The target is a type VI secretion-associated protein from Pseudomonadota.

Target sequence: MVVPMPGQALTPPSAFAFGKLPTHGDFVARGLSGQDRDAWDAWASTGLEEARMALGEAFETRHDAAPPVRFSFGPGLFGDGWRTGAFAPSVDSTGRRFIILLGARTGHAPTTETIDLLASAAEGEIYRTFEAAADIDAMVVSAQSIFQTLGSESDSEADGRFWAPDSPLDITASQPPADLIIRVLTT

Starting binder, a 69-residue minibinder: RESPAEEYAEELEELLEQLDRSASSSSESEAAQRSRRFAKAFLRLMIAVLEEYLASEGGDRRRRRRRRR

Modelled complex:
Amino acid sequence: MVVPMPGQALTPPSAFAFGKLPTHGDFVARGLSGQDRDAWDAWASTGLEEARMALGEAFETRHDAAPPVRFSFGPGLFGDGWRTGAFAPSVDSTGRRFIILLGARTGHAPTTETIDLLASAAEGEIYRTFEAAADIDAMVVSAQSIFQTLGSESDSEADGRFWAPDSPLDITASQPPADLIIRVLTT
Amino acid sequence: RESPAEEYAEELEELLEQLDRSASSSSESEAAQRSRRFAKAFLRLMIAVLEEYLASEGGDRRRRRRRRR
């Protein structure tokens, strides 16, 4: 058995983002292949459309006040490697509702401690982006700088997880559940 | 007059007021505090964007535009 070499093919965390920000008039994406962006778009668009149908007139109020949600999950429909980050309700500059997501891609699952730090940092950077009225590039540059400080130790036994801290929302799943957005907006 | 943008801005202001009223509750959890702070930051930015749009639609006769350089 060849022991994996420290530093061999290590890839530092790489920031990615997708969705809408109030400072932009259309969808934004950074750090994602076209295929991976399309997977995020399909998941979020379907989830929001289903939530809109379920909530009717209540959709806008529930969307706008929904909590941010953190995520950590492995390879699958959203690409190779591991993704750790957060998403939050948002809009574009014309008032069209969607989400904004921000995360770090790593080659392997980080430790539980690093997952918590990366997800918390991603949530915080989305918040500061809203506070500062910053654009997508400012958000991603800031996030990349922070993610690089948080280490890349791996845990091959990690499970996928979707949660909001200090709340009953805490789901173990290998990929984003199709009904996650509905569950967040209806709870 | 009731343009869609004016109605939306009013709805957002009402939501922001509701969030401020609920924040006076003394038993708010940390999760609820986080959600409320997030929502307020997001809603204030949306209102600012809509207000800029509405001001330009109101026929601002004060042409303060200068060359962007």
């Amino acid at each position: 058995m060849v022991v994996p070499m420290p530093g061999q093919a290590l890839t530092p965390p790489s920031a990615f983002a997708f969705g809408k920000l109030p400072t932009h008039g259309d969808f934004v994406a950074r750090g994602l292949s076209g295929q991976d962006r399309d997977a995020w778009d399909a998941w979020a668009s379907t989830g929001l459309e289903e939530a809109r149908m379920a909530l009717g007139e209540a959709f806008e109020t529930r969307h706008d006040a929904a909590p941010p949600v953190r995520f950590s999950f492995g390879p699958g429909l959203f690409g190779d490697g591991w993704r750790t980050g957060a998403f939050a309700p948002s809009v574009d500059s014309t008032g069209r509702r969607f989400i904004i997501l921000l995360g770090a891609r790593t080659g392997h699952a980080p430790t539980t401690e690093t997952i918590d730090l990366l997800a918390s940092a991603a949530e915080g950077e989305i918040y500061r982006t809203f506070e500062a009225a910053a654009d997508i590039d400012a958000m991603v540059v800031s996030a990349q700088s922070i993610f690089q400080t948080l280490g890349s130790e791996s845990d091959s036994e990690a499970d996928g997880r979707f949660w909001a801290p200090d709340s009953p929302l805490d789901i173990t799943a290998s990929q984003p559940p199709a009904d996650l957005i509905i569950r967040v907006l209806t709870t | 007059r009731e343009s869609p943008a004016e109605e939306y801005a009013e709805e957002l202001e009402e939501l922001l007021e509701q969030l401020d009223r609920s924040a006076s509750s003394s038993s708010e959890s940390e999760a609820a505090q986080r959600s409320r702070r997030f929502a307020k930051a997001f809603l204030r930015l949306m209102i600012a964007v809509l207000e800029e749009y509405l001001a330009s639609e109101g026929g601002d006769r004060r042409r303060r535009r200068r060359r962007r350089r």

All structures and binding outcomes here were predicted by computation, with no experimental measurements behind them.

## Variant 1: L43F

L43, on the binder's second helix, rested against the target's D64. Relative to the starting design, L43F seemed to leave predicted complex formation unaffected, and it was not kept. The larger ring reached target A65 as well, but the binder shifted, gaining some contacts and losing others.

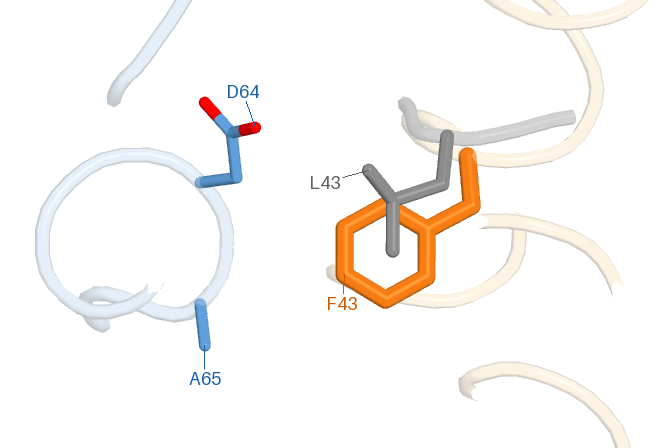
L43F beside D64 and A65, with the old side chain in gray, the new one in orange and target residues in blue. Throughout, dashed lines are the polar contacts of just the one model drawn; the text counts only contacts that most of the models share.

## Variant 2: L15M+R34K

L15, on the first helix, only grazed target T61 and D64. R34, on the second, formed a salt bridge with target E123, lay against P165 and hydrogen-bonded to its backbone, all near the like-charged R70.

Assessed against the target, L15M+R34K showed a predicted loss in affinity and was dropped. No reliable placement emerged. Lysine keeps the charge but lacks arginine's broad hydrogen-bonding group, a plausible cause, although L15M may have contributed.

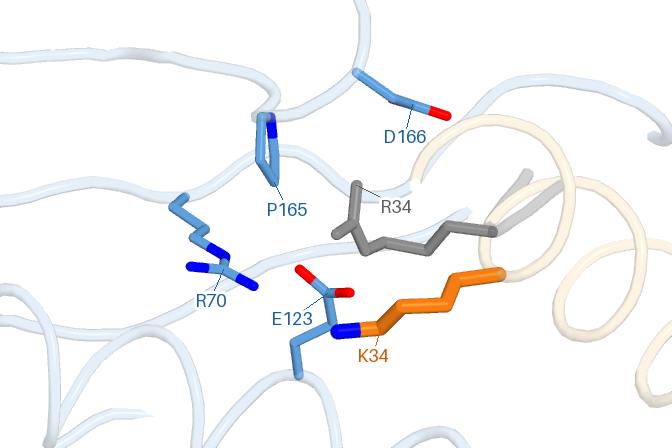
R34K with target R70, E123, P165 and D166.

## Variant 3: F38L+F42L

Both phenylalanines lay on the second helix. F38 nestled among target P68, A88, E123, I126, Y127 and F130, while F42 met D64, P89, S90, V91 and F130.

With F38L+F42L installed, the design was predicted to be a far inferior binder and was discarded. Its position on the target became uncertain. Leucine is smaller than phenylalanine, so at least one site may have been underfilled.

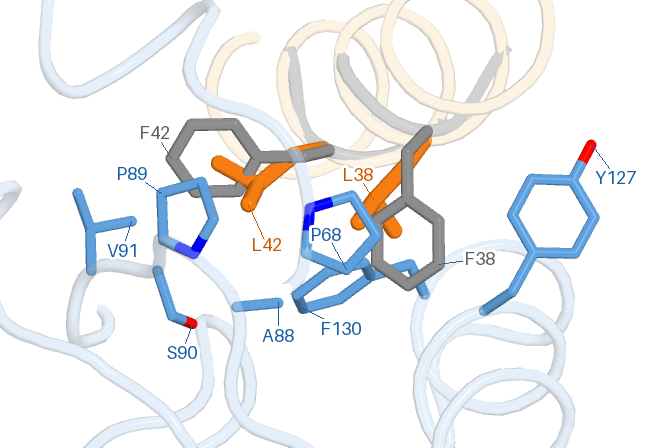
F38L+F42L laid onto the earlier design's pose, with target P68, A88, P89, S90, V91, Y127 and F130.

## Variant 4: E30Q+R34L

Binder E30 sat near the target's similarly negative D166, and R34 paired with target E123. When modeled, E30Q+R34L appeared to impair binding severely, so the starting design stayed. The complex had no dependable arrangement. Removing a repulsion should help in principle, which casts suspicion on the loss of R34's polar bonds.

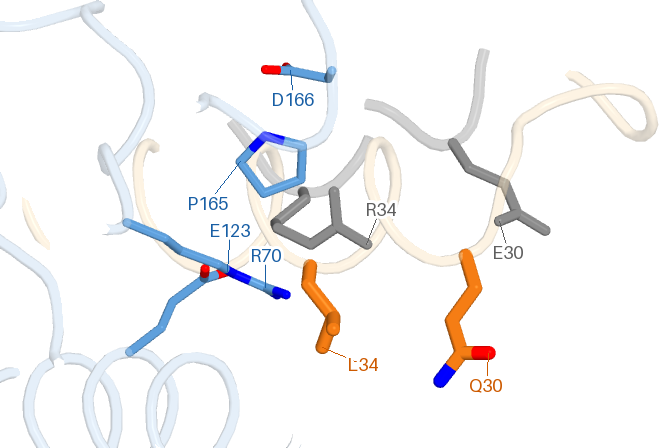
E30Q+R34L with target R70, E123, P165 and D166.

## Variant 5: E30A

This change addressed the same acidic neighbor of target D166, with R34 left intact. Evaluating E30A suggested better predicted binding, and it became the current lead.

A30 now nestled against D166, and binder R34 gained contact with target P68. Alanine probably helped by removing the charge repulsion, and it also suits a helix well.

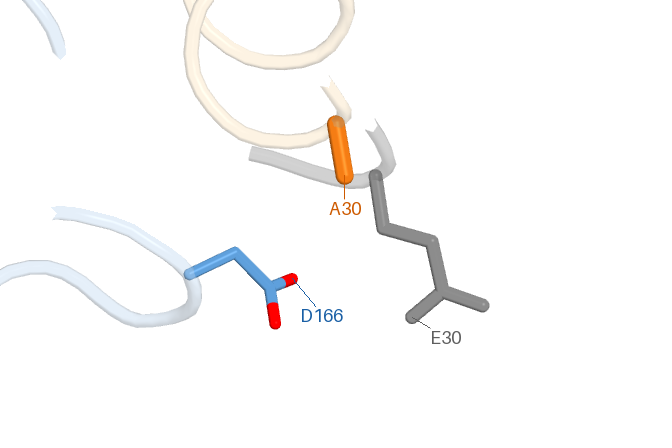
E30A next to target D166.

## Variant 6: Y8S+R34V

In the current lead, Y8 on the first helix touched target G95, while R34 contacted P68 and P165 and paired with E123. Relative to that lead, Y8S+R34V seemed to disfavor predicted complex formation and was set aside.

S8 made no lasting contact, and V34 retained only P68. Valine cannot form a salt bridge and fits helices poorly, but losing the tyrosine may also have mattered.

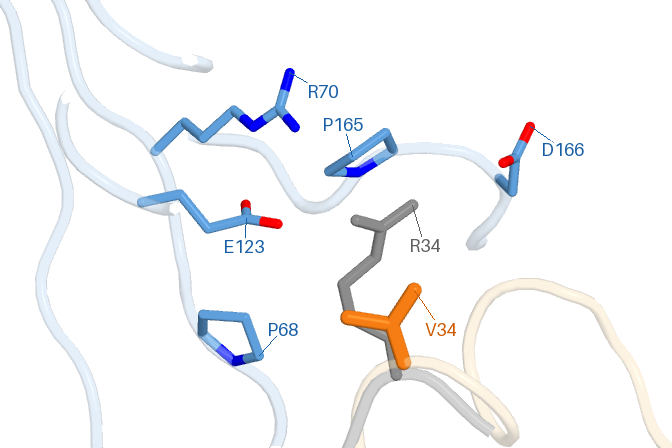
R34V with target P68, R70, E123, P165 and D166.

## Variant 7: S35A+M46Q

On the second helix, S35 touched target P67, and M46 lay across V91, S93 and G95. Assessed against the target, S35A+M46Q showed a predicted gain in affinity, and both changes entered the current lead.

A35 still touched P67, while Q46 kept only V91, so the contacts do not explain the gain. Alanine may have steadied the helix, or glutamine may have suited a partly exposed site, but neither was tested alone.

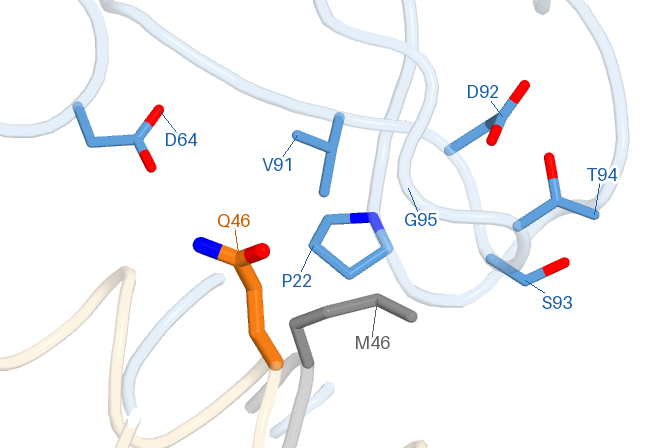
M46Q with target P22, D64 and V91 through G95.

## Variant 8: L45S

Binder L45 sat against a nonpolar patch formed by target P22, F130 and A133. With L45S installed, the design was expected to be a much weaker binder, and the current lead stood.

S45 kept the same neighbors, while binder Q46 reached target P22 and binder V49 reached T23. With the surrounding side chains unchanged, the small, polar serine probably covered the patch less well.

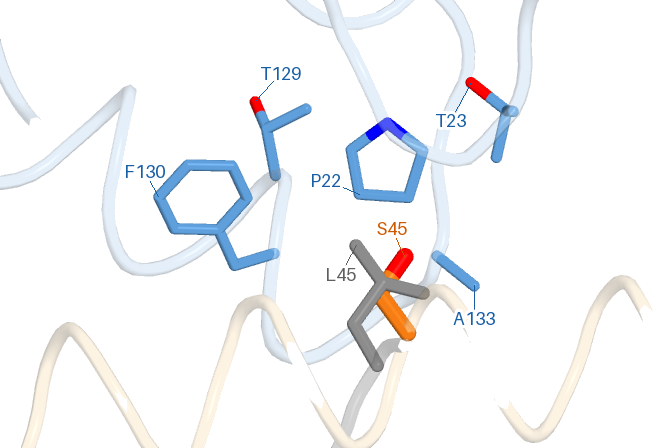
L45S with target P22, T23, T129, F130 and A133.

## Variant 9: R34E+F42L

Binder R34 now hydrogen-bonded to the backbone of target P68 as well as pairing with E123. F42 still lay between the target's P89–V91 strand and F130.

When modeled, R34E+F42L appeared to impair binding greatly and was rejected. No trustworthy pose was found. Glutamate would turn attraction to E123 into repulsion, a likely cause, though the share due to F42L was unknown.

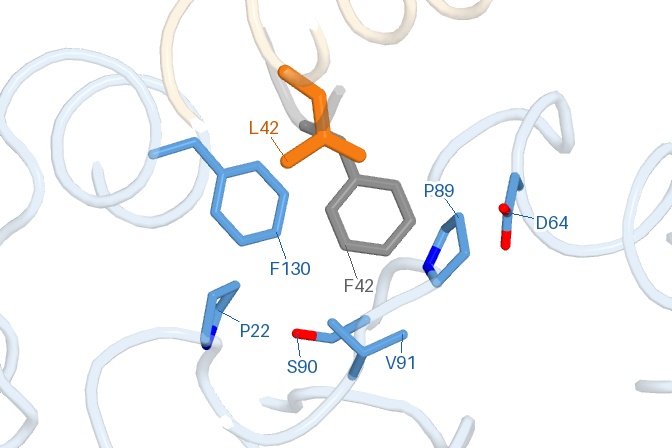
F42L laid onto the earlier design's pose, with target P22, D64, P89, S90, V91 and F130.

## Variant 10: Y8F+F38M

Binder Y8 by now only brushed target R97, whereas F38 filled the pocket lined by I126, Y127 and F130. Evaluating Y8F+F38M suggested much poorer predicted binding, and neither change was kept.

F8 held no stable contact, and M38 lost target A88. The binder shifted, breaking the R34 salt bridge and loosening its hold on target D166 and S167. Given Y8's marginal role, the likelier cause was a flexible methionine replacing a rigid ring.

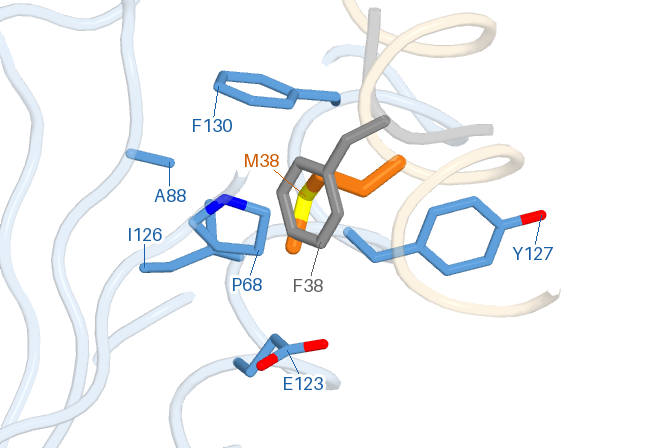
F38M with target P68, A88, E123, I126, Y127 and F130.

## Variant 11: A31L

A31, on the second helix, lay against the target loop carrying D166 and S167. Relative to the current lead, A31L seemed to strongly disfavor predicted complex formation and was dropped.

L31 kept those neighbors and added target P67. An extra contact need not mean a better fit: leucine was probably too bulky for this close approach to a polar loop.

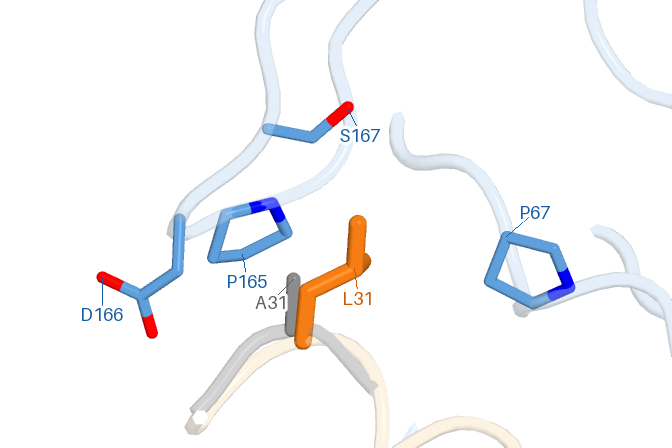
A31L with target P67, P165, D166 and S167.

## Variant 12: R34M+R37K

Binder R34 linked target P68, E123 and P165, while R37, one helical turn along, leaned on Y127. Assessed against the target, R34M+R37K showed a large predicted loss in affinity and was discarded.

The binder could not be placed reliably. Methionine offers length without arginine's charge or hydrogen-bond donors, making it a likelier cause than the conservative R37K.

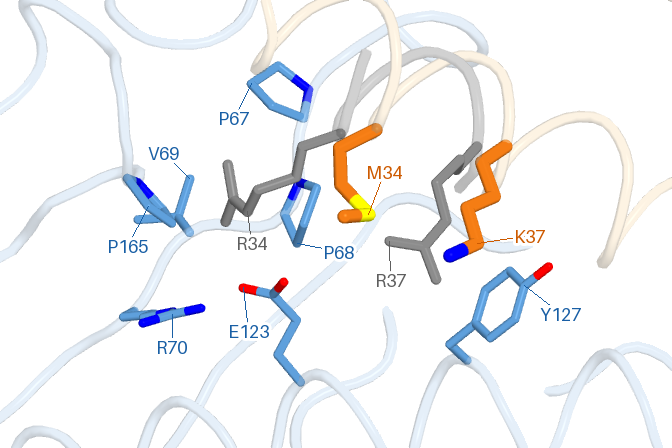
R34M+R37K with target P67, P68, V69, R70, E123, Y127 and P165.

## Variant 13: R37E

This change reversed the charge of binder R37, which rested on target Y127. With R37E installed, the design was predicted to be a roughly equivalent binder, and the current lead was retained.

E37 only skimmed Y127, while binder R34 gained a salt bridge with target D166. Position 37 seemed tolerant, which further implicated R34M in the previous variant.

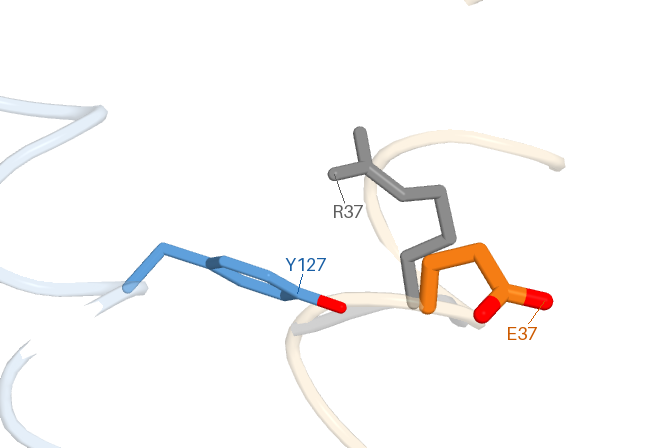
R37E beside target Y127.

## Variant 14: R34L+F38L

These changes replaced both the binder's salt-bridge partner for target E123 and its ring beside Y127 and F130. When modeled, R34L+F38L appeared to impair binding sharply and was not adopted.

No convincing pose remained. Lost polar bonds and an underfilled pocket could each account for this, and the pairing could not separate them.

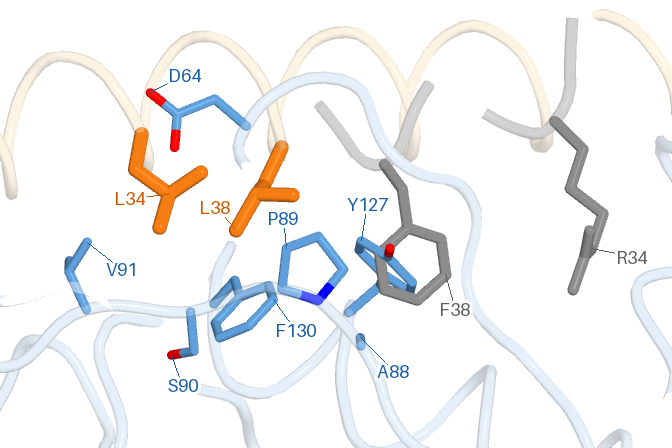
R34L+F38L with target D64, A88, P89, S90, V91, Y127 and F130.

## Variant 15: F42L+L45S

Binder F42 contacted target D64, P89, S90, V91 and F130, and nearby L45 covered P22, F130 and A133. Evaluating F42L+L45S suggested better predicted binding, and both changes were kept.

L42 settled against target P22, S90 and F130. S45 touched P22 and F130 and hydrogen-bonded to the F130 backbone. Binder A41 also reached F130, while Q46 gained target P22 and V49 gained T23.

L45S alone had been strongly unfavorable on this same lead, so its effect depended on position 42. Shrinking both side chains may have let the helix settle closer, with leucine taking over the cover of P22 and serine finding a polar partner. F42L was never tested alone.

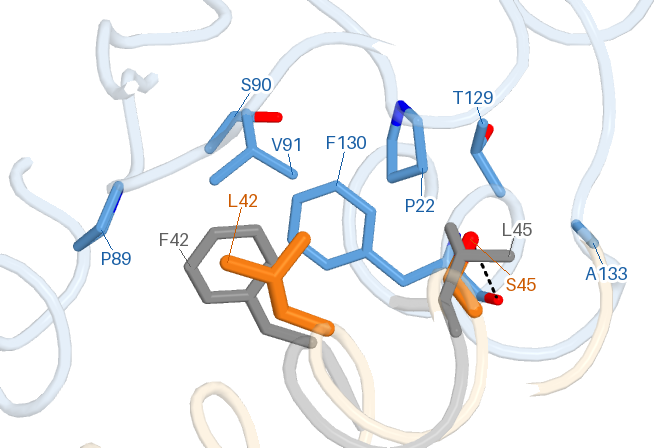
F42L+L45S with target P22, P89, S90, V91, T129, F130 and A133.

## The final design

The best design overall carried E30A+S35A+F42L+L45S+M46Q. It was predicted to bind far better than the starting design, with a confidently modeled interface.

Final sequence: RESPAEEYAEELEELLEQLDRSASSSSESAAAQRARRFAKALLRSQIAVLEEYLASEGGDRRRRRRRRR

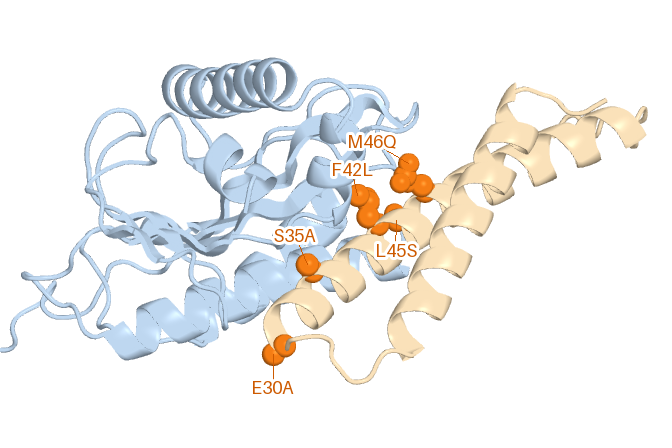
The whole final complex, with the target in pale blue, the binder in pale orange and side chains that differ from the start as orange spheres.

## What this target wants

The predictions favor an interface carried by the binder's second helix. Its apparent anchors are R34, pairing with target E123 and bonding to the P68 backbone, and F38, filling the pocket beside I126, Y127 and F130. Every variant replacing either fared worse, although each also carried a second change.

Near target D166 and S167, the predictions favor alanine at binder positions 30 and 31, avoiding an acid at 30 and bulk at 31. A35 and Q46 were favorable as a pair, while positions 37 and 43 tolerated the substitutions tried.

Around target P22 and F130, binder positions 42 and 45 are best chosen together. The predictions favor leucine at 42 with serine at 45, and argue against that serine while phenylalanine remains at 42.